Mutating a nanobody against a bacterial CENP-V/GFA domain protein

The target was a bacterial protein containing a CENP-V/GFA domain. The site addressed here combines hydrophobic side chains on strands, a lysine and a proline in a helix, and a loop carrying a glutamate, with the end of the chain lying at its edge.

Target sequence: MESARLTGRCLCGAVHYGSPGPVLFSIVCHCRDCQRASGSGGVPVLGVPKPSFICQGPVKQSRIIGGSGLPAVRNFCGDCGSLLFGTPESAPEMVTIYVGSLDDPALFSPTAVLFVGQRPPWAKLATPLTEHETLPEH

Starting nanobody sequence: QVQLVESGGGLVQAGGSLRLSCAASGFTVKGRSPAWYRQAPGKEREWVAAIVSFLGRTKYADSVKGRFTISRDNAKNTVYLQMNSLKPEDTAVYYCYVSIKEDYWGQGTQVTVSA

A model of the two together, with the target as the first chain:
Amino acid sequence: MESARLTGRCLCGAVHYGSPGPVLFSIVCHCRDCQRASGSGGVPVLGVPKPSFICQGPVKQSRIIGGSGLPAVRNFCGDCGSLLFGTPESAPEMVTIYVGSLDDPALFSPTAVLFVGQRPPWAKLATPLTEHETLPEH
Amino acid sequence: QVQLVESGGGLVQAGGSLRLSCAASGFTVKGRSPAWYRQAPGKEREWVAAIVSFLGRTKYADSVKGRFTISRDNAKNTVYLQMNSLKPEDTAVYYCYVSIKEDYWGQGTQVTVSA
């Protein structure tokens, strides 16, 4: 992905992706669905525009109704199971990259933490961030 | 059926301004995250601006920050791109974009900025 600003891959290397950006948002989500889907206390994610996102390899999807009432679609490697990015129907213009799949995870610079009422006590970040009970308020 | 129709393109001198309109039908723009893309001859389509509704924010490509403004008029069901301080490198076909169940693109409107 010659022009890609952001690149990533699964653990086994069979799936790889790229995006020229920009990063539209950068957050940590603590909702229980994200915790269960990832096996973690919260998921660092960043969003990029969908039309410029390119992905190759054996991607499989799981499709679960999320808190918005619309399907949350999670994309994972069909060979190794690595969770790579979301294509949520509640924000269908975006791909939500799971930061652990980035080739350079240091590109992640979170600005906010969502669904803090669902966060387990041990999952607080060391860096203070804006906290929201659900989605950001305007 | 979802449709997006762009208008407002044309020929303009460098330093000038244009306002593009994207009239939407078949859905309401309120609560959606519309975007503008552009494609110059021989180049790939590039993202220009978006309303990111769940953030309540507008976002812009670095090349247009401070010059372009995306907005919407929910009563007219229309998305706008105000383009100020235009440069020859802004010459492109501009597309309105929305994703609902599927991706929808307008047919595009030509913007030509002469030196």

All structures were computed, and every verdict on binding came from a prediction, not a measurement. Residues are numbered sequentially along each chain, not by an antibody convention.

In the starting model, the binder used its framework as well as its three complementarity-determining regions (CDRs). Framework Trp47 lay against target Pro22, Leu24 and Pro49, while Phe54 and Leu55 of CDR2 covered target Phe25. CDR1 reached target Glu93, and CDR3 spanned target Lys50, Pro51, Pro92 and Glu93. Each mutant was made from the best design so far and compared with it.

The first mutation, Y97R, replaced a CDR3 tyrosine that rested against target Pro51 and Glu93. The predicted result was a large loss of binding, and Tyr97 stayed. The mutant could not be placed reliably on the target. Aromatic rings stack well on proline, and a flexible, charged arginine was probably a poor substitute, even with a glutamate nearby.

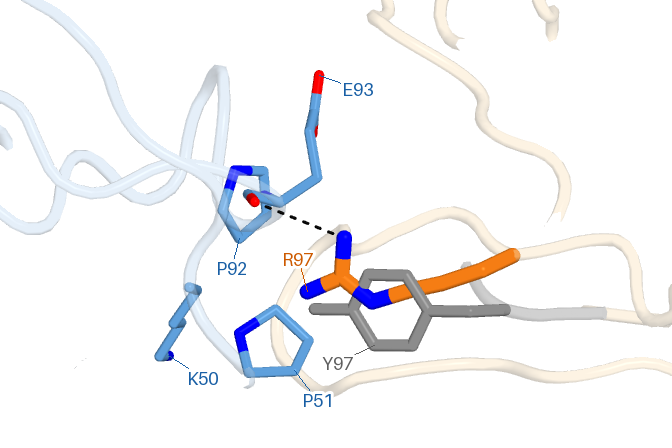
Y97R is shown with the old side chain in gray, the new one in orange, and target Lys50, Pro51, Pro92 and Glu93 in blue. The close-ups each come from a single predicted structure, whose polar contacts are dashed; the text follows the consensus of the predictions, so the two can differ.

T28S/S33N changed CDR1, where Thr28 had no lasting contact with the target and Ser33 touched and hydrogen-bonded to target Glu93. With the pair in place, the target was predicted to be engaged better, and both mutations were carried forward. Asn33 kept the serine's contacts, added a backbone hydrogen bond to Glu93 and reached target Met94. Elsewhere, the backbone of binder Ser99 bonded to Glu93, and binder Leu55 met target Pro136. Ser28 still made no steady contact, which suggested a role for the longer amide at 33, although this mutant could not separate the two changes.

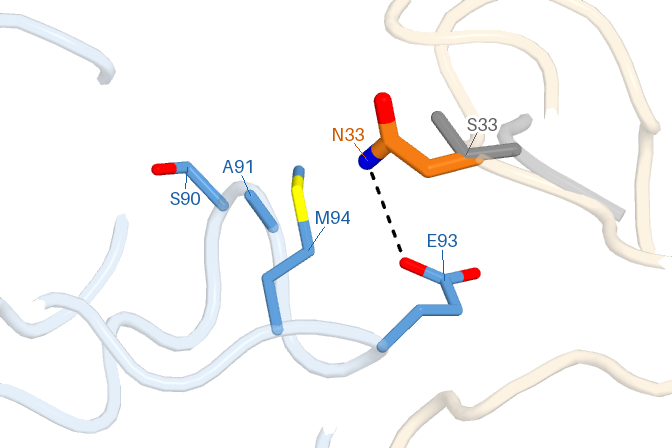
S33N is shown with target Ser90, Ala91, Glu93 and Met94.

S99Y altered a CDR3 serine that lay against target Pro92 and Glu93 and hydrogen-bonded to both, as well as to target Lys50. Predicted affinity was reduced, and the mutation was dropped. Tyrosine touched the same residues but lost the bonds to Lys50 and the Pro92 backbone, while binder Asn33 and Phe54 picked up contacts around target Ala91. The bulky ring may have disturbed the fit against this loop.

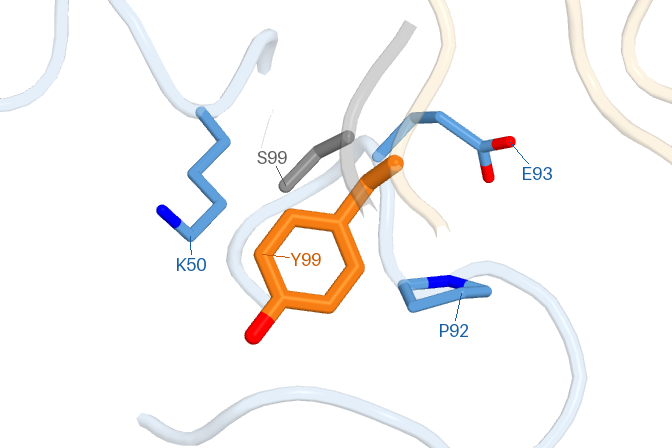
S99Y is shown with target Lys50, Pro92 and Glu93.

S99A removed only the hydroxyl with which the same serine bonded to target Lys50 and Pro92. With alanine installed, the nanobody was predicted to be a superior binder, and it became the best design so far. Ala99 still fitted against Pro92 and Glu93 and kept its backbone bond to Glu93. A buried hydroxyl must give up its bonds to water, and here its new partners may not have repaid that cost. Since alanine lost the same bonds as tyrosine, size was the likelier trouble with the ring.

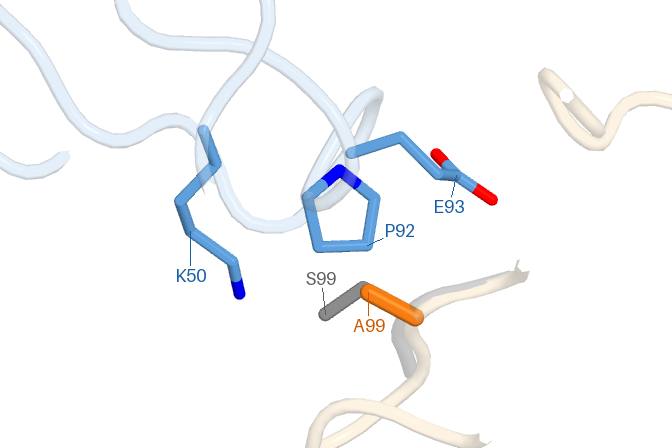
S99A is shown with target Lys50, Pro92 and Glu93.

Y97W/D103S enlarged the ring lying on target Pro51 and Glu93 and removed the CDR3 aspartate that formed a salt bridge with target Lys50. What followed was a severe impairment of predicted binding, and neither mutation was kept. No dependable complex emerged, and either change could have been responsible.

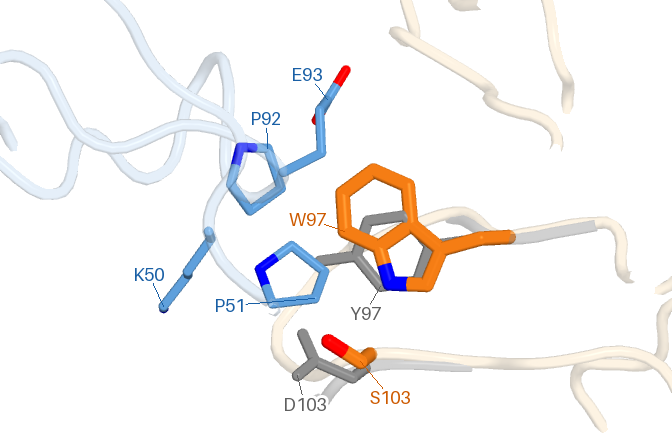
Y97W/D103S is shown with target Lys50, Pro51, Pro92 and Glu93.

N33S restored the original serine in place of the asparagine that contacted target Glu93 and Met94. This mutant showed poorer predicted binding, so Asn33 remained. Serine kept a hydrogen bond to Glu93, but its contact with Met94 was gone, as were the backbone bonds from binder positions 33 and 99 to Glu93. Because Ser28 was still present, the reversion isolated a benefit of asparagine, probably a closer fit to the target loop.

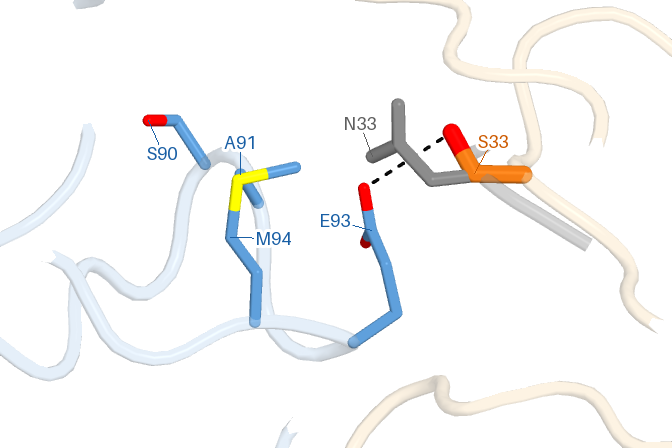
N33S is shown with target Ser90, Ala91, Glu93 and Met94.

G56N added a side chain to a CDR2 glycine that only grazed target His138. The predicted result was essentially no change in binding, and glycine was retained. Asn56 leaned on His138 and hydrogen-bonded to it, while binder Ser53 lost its backbone bond to that residue. The gain and loss may have cancelled, or contacts with the end of the chain may be worth little.

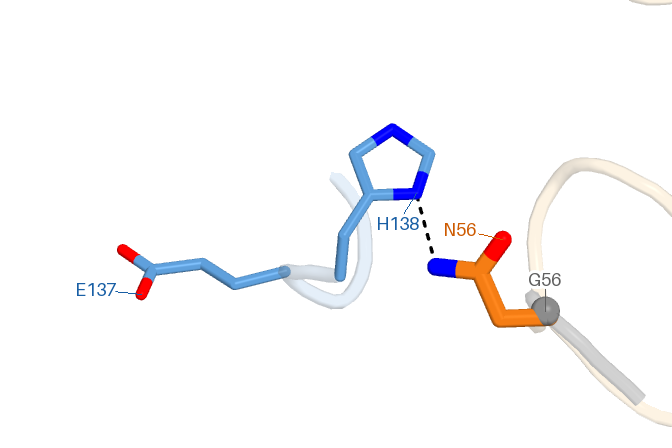
G56N is shown with target Glu137 and His138.

N33S/A99S reverted both the asparagine touching target Glu93 and Met94 and the alanine touching Pro92 and Glu93. With the serines in place, the modelled binder engaged the target less well than the best design so far, and it was set aside. Ser99 recovered its hydrogen bonds to target Lys50 and Pro92, but neither position kept its backbone bond to Glu93. The restored hydroxyl at 99 apparently could not make up for the missing asparagine.

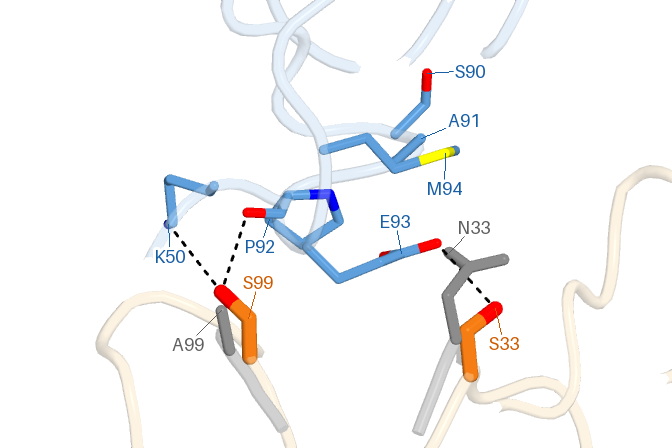
N33S/A99S is shown with target Lys50, Ser90, Ala91, Pro92, Glu93 and Met94.

Y97I exchanged the ring on target Pro51 and Glu93 for a branched aliphatic side chain. Computed affinity was sharply reduced, and the mutation was rejected. The binding arrangement was too uncertain to inspect, but the result suggested that hydrophobicity alone could not replace the flat face and reach of tyrosine.

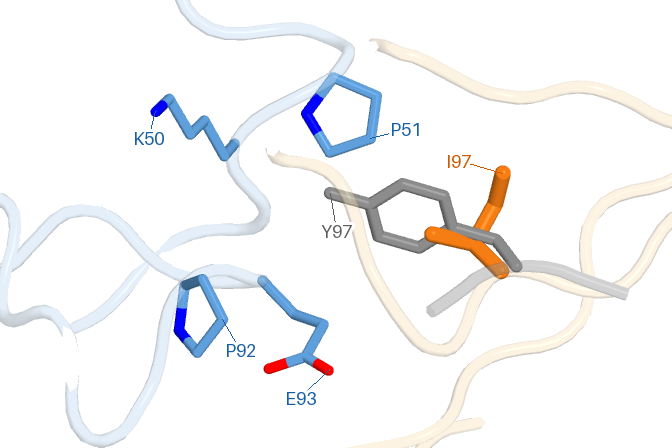
Y97I is shown with target Lys50, Pro51, Pro92 and Glu93.

D103Y put an aromatic ring where aspartate paired with target Lys50. With it installed, the nanobody was expected to be a far inferior binder, and Asp103 stayed. The model gave no trustworthy placement. Loss of the negative charge was a plausible cause, though added bulk could also have contributed.

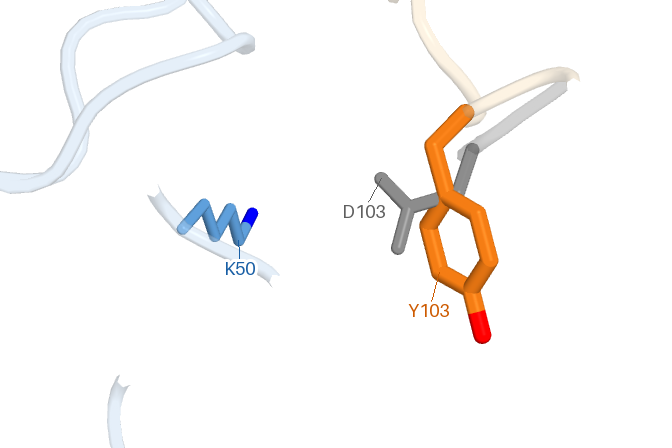
D103Y is shown with target Lys50.

Y97W was then made alone, changing the tyrosine on target Pro51 and Glu93 while leaving binder Asp103 intact. Predicted binding was greatly impaired, so tyrosine was kept. No reliable complex was obtained. Tryptophan was thus damaging by itself, perhaps because its larger ring system did not suit the available space.

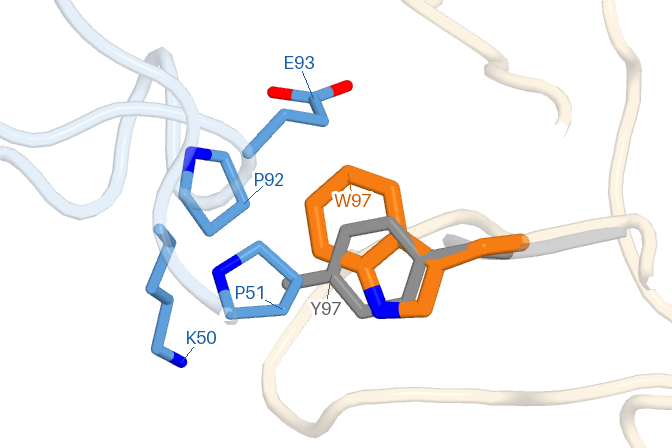
Y97W is shown with target Lys50, Pro51, Pro92 and Glu93.

D103Q replaced the salt-bridge partner of target Lys50 with a neutral, slightly longer amide. The mutant showed much poorer computed binding and was discarded. Gln103 made no bridge and merely brushed target Pro51. With both glutamine and tyrosine faring badly, the missing charge was the simplest shared explanation.

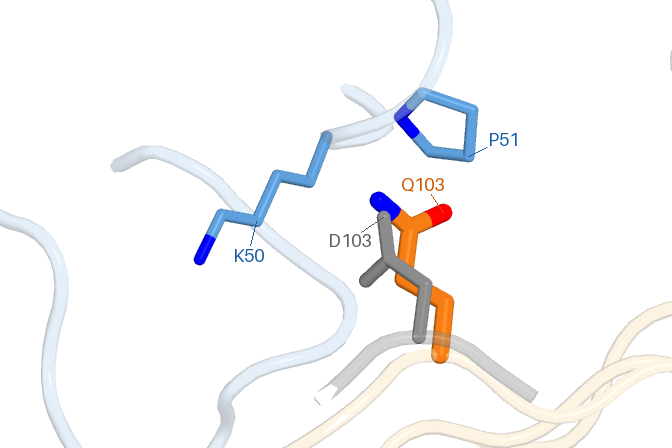
D103Q is shown with target Lys50 and Pro51.

R57I changed a CDR2 arginine that had no persistent contact with the target. The predicted result was an improvement in binding, and Ile57 joined Ser28, Asn33 and Ala99 in the best design so far. Isoleucine made only glancing contact with target Leu24, too little to explain the gain. A nonpolar residue may simply have been a better neighbor for that hydrophobic strand.

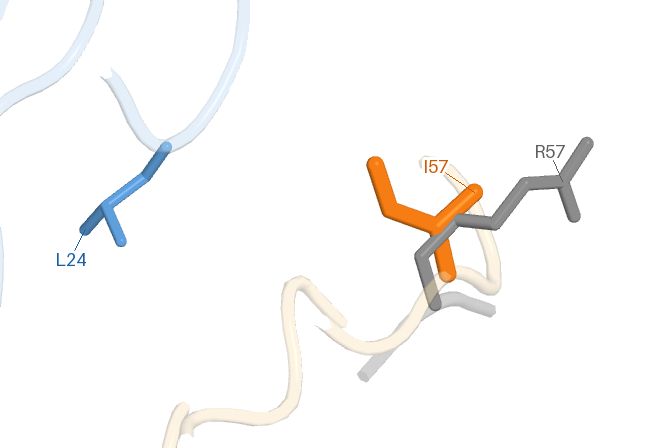
R57I is shown with target Leu24.

Y97W was repeated on this new background, again replacing the tyrosine against target Pro51 and Glu93. With tryptophan in place, the target was predicted to be engaged far less well, and the mutation was not adopted. This time the contacts could be read. Trp97 touched the same target residues, but binder Ala99 lost its backbone bond to Glu93 and binder Trp105 lost contact with Pro51. The larger ring seemed to keep its place at its neighbors' expense.

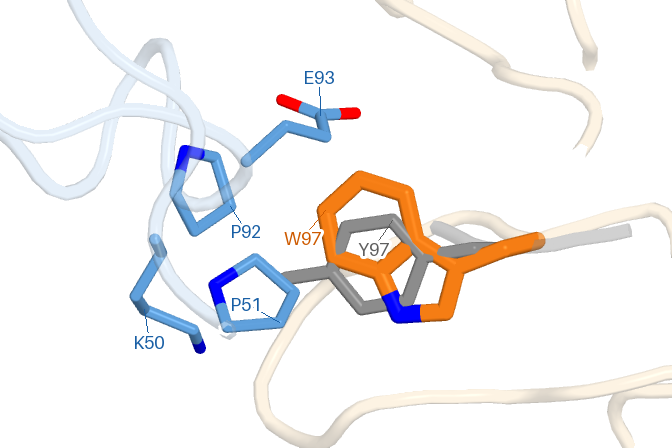
Y97W is shown with target Lys50, Pro51, Pro92 and Glu93.

G56K placed a long, positive side chain at the glycine that skimmed target His138. Predicted affinity was about unchanged, and Gly56 stayed. Lys56 lay along target Glu137 and His138 without forming a salt bridge. As with asparagine, extra contact at this probably mobile edge appeared to add little.

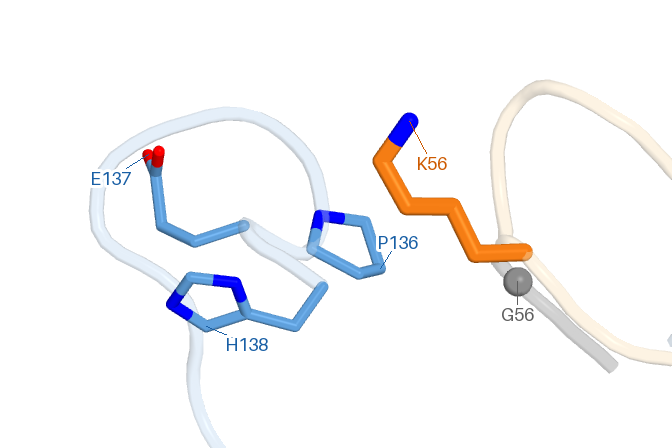
G56K is shown with target Pro136, Glu137 and His138.

S53G removed the side chain of a CDR2 serine that lightly touched target His138. With glycine installed, the nanobody was predicted to be a much weaker binder, and serine was retained. The light touch persisted, and binder Phe54 even gained contacts with target Ala91 and Met94, so the contacts did not explain the loss. Glycine may have loosened or reshaped the loop that presents Phe54 and Leu55.

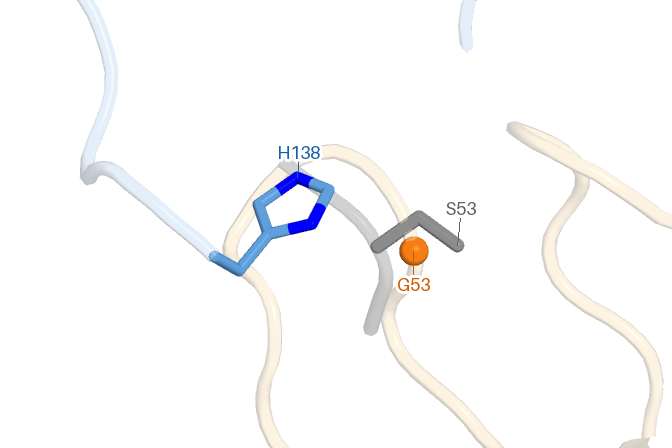
S53G is shown with target His138.

N33Y/Y97N put a ring in place of the amide contacting target Glu93 and Met94, and an amide in place of the ring on Pro51 and Glu93. A large impairment of predicted binding followed, and the pair was rejected. The mutant could not be positioned with confidence. Losing Tyr97 had been costly in every other case, but the effect of Tyr33 could not be separated from it.

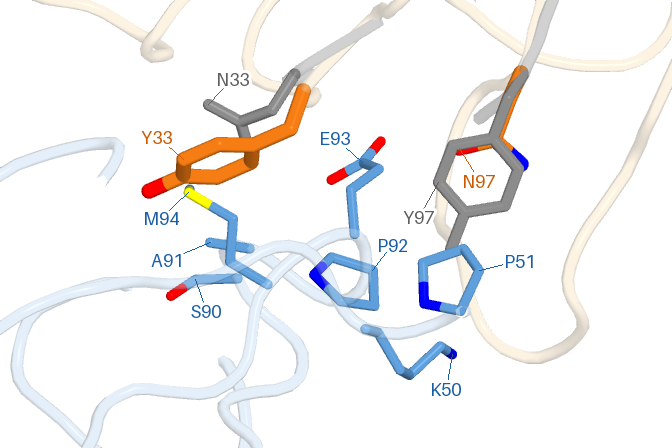
N33Y/Y97N is laid onto the earlier design's pose, with target Lys50, Pro51, Ser90, Ala91, Pro92, Glu93 and Met94.

The best design overall carried T28S/S33N/R57I/S99A. It was predicted to bind far better than the starting nanobody, and its interface was modelled with confidence.

Final sequence: QVQLVESGGGLVQAGGSLRLSCAASGFSVKGRNPAWYRQAPGKEREWVAAIVSFLGITKYADSVKGRFTISRDNAKNTVYLQMNSLKPEDTAVYYCYVAIKEDYWGQGTQVTVSA

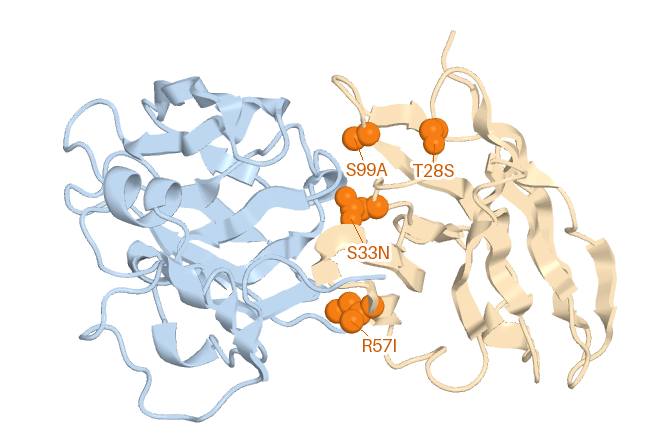
The final complex is shown with the target in pale blue, the binder in pale orange, and the side chains that differ from the start as orange spheres.

For this target, the predictions favored a binder that holds both the Lys50 and Pro51 helix and the loop from Pro92 to Met94. On the binder, that meant tyrosine at 97 against the helix proline and loop glutamate, a negatively charged aspartate at 103 for the lysine, asparagine at 33 to hydrogen-bond with the glutamate, and a small, nonpolar alanine at 99. Binder Trp47, Val52, Phe54, Leu55, Lys59 and Trp105 supplied the surrounding packing, although none was varied. Isoleucine was preferred to arginine at 57, position 56 tolerated both substitutions without benefit, and Ser28 was never tested alone.

The predictions disfavored replacing Tyr97, even with another aromatic residue, and neutralizing Asp103. They also argued against glycine at 53, a bulky ring at 99 and a return to serine at 33. Added contacts were an uncertain guide, since those at the target's chain end brought no predicted gain, whereas giving up the hydroxyl at 99 did.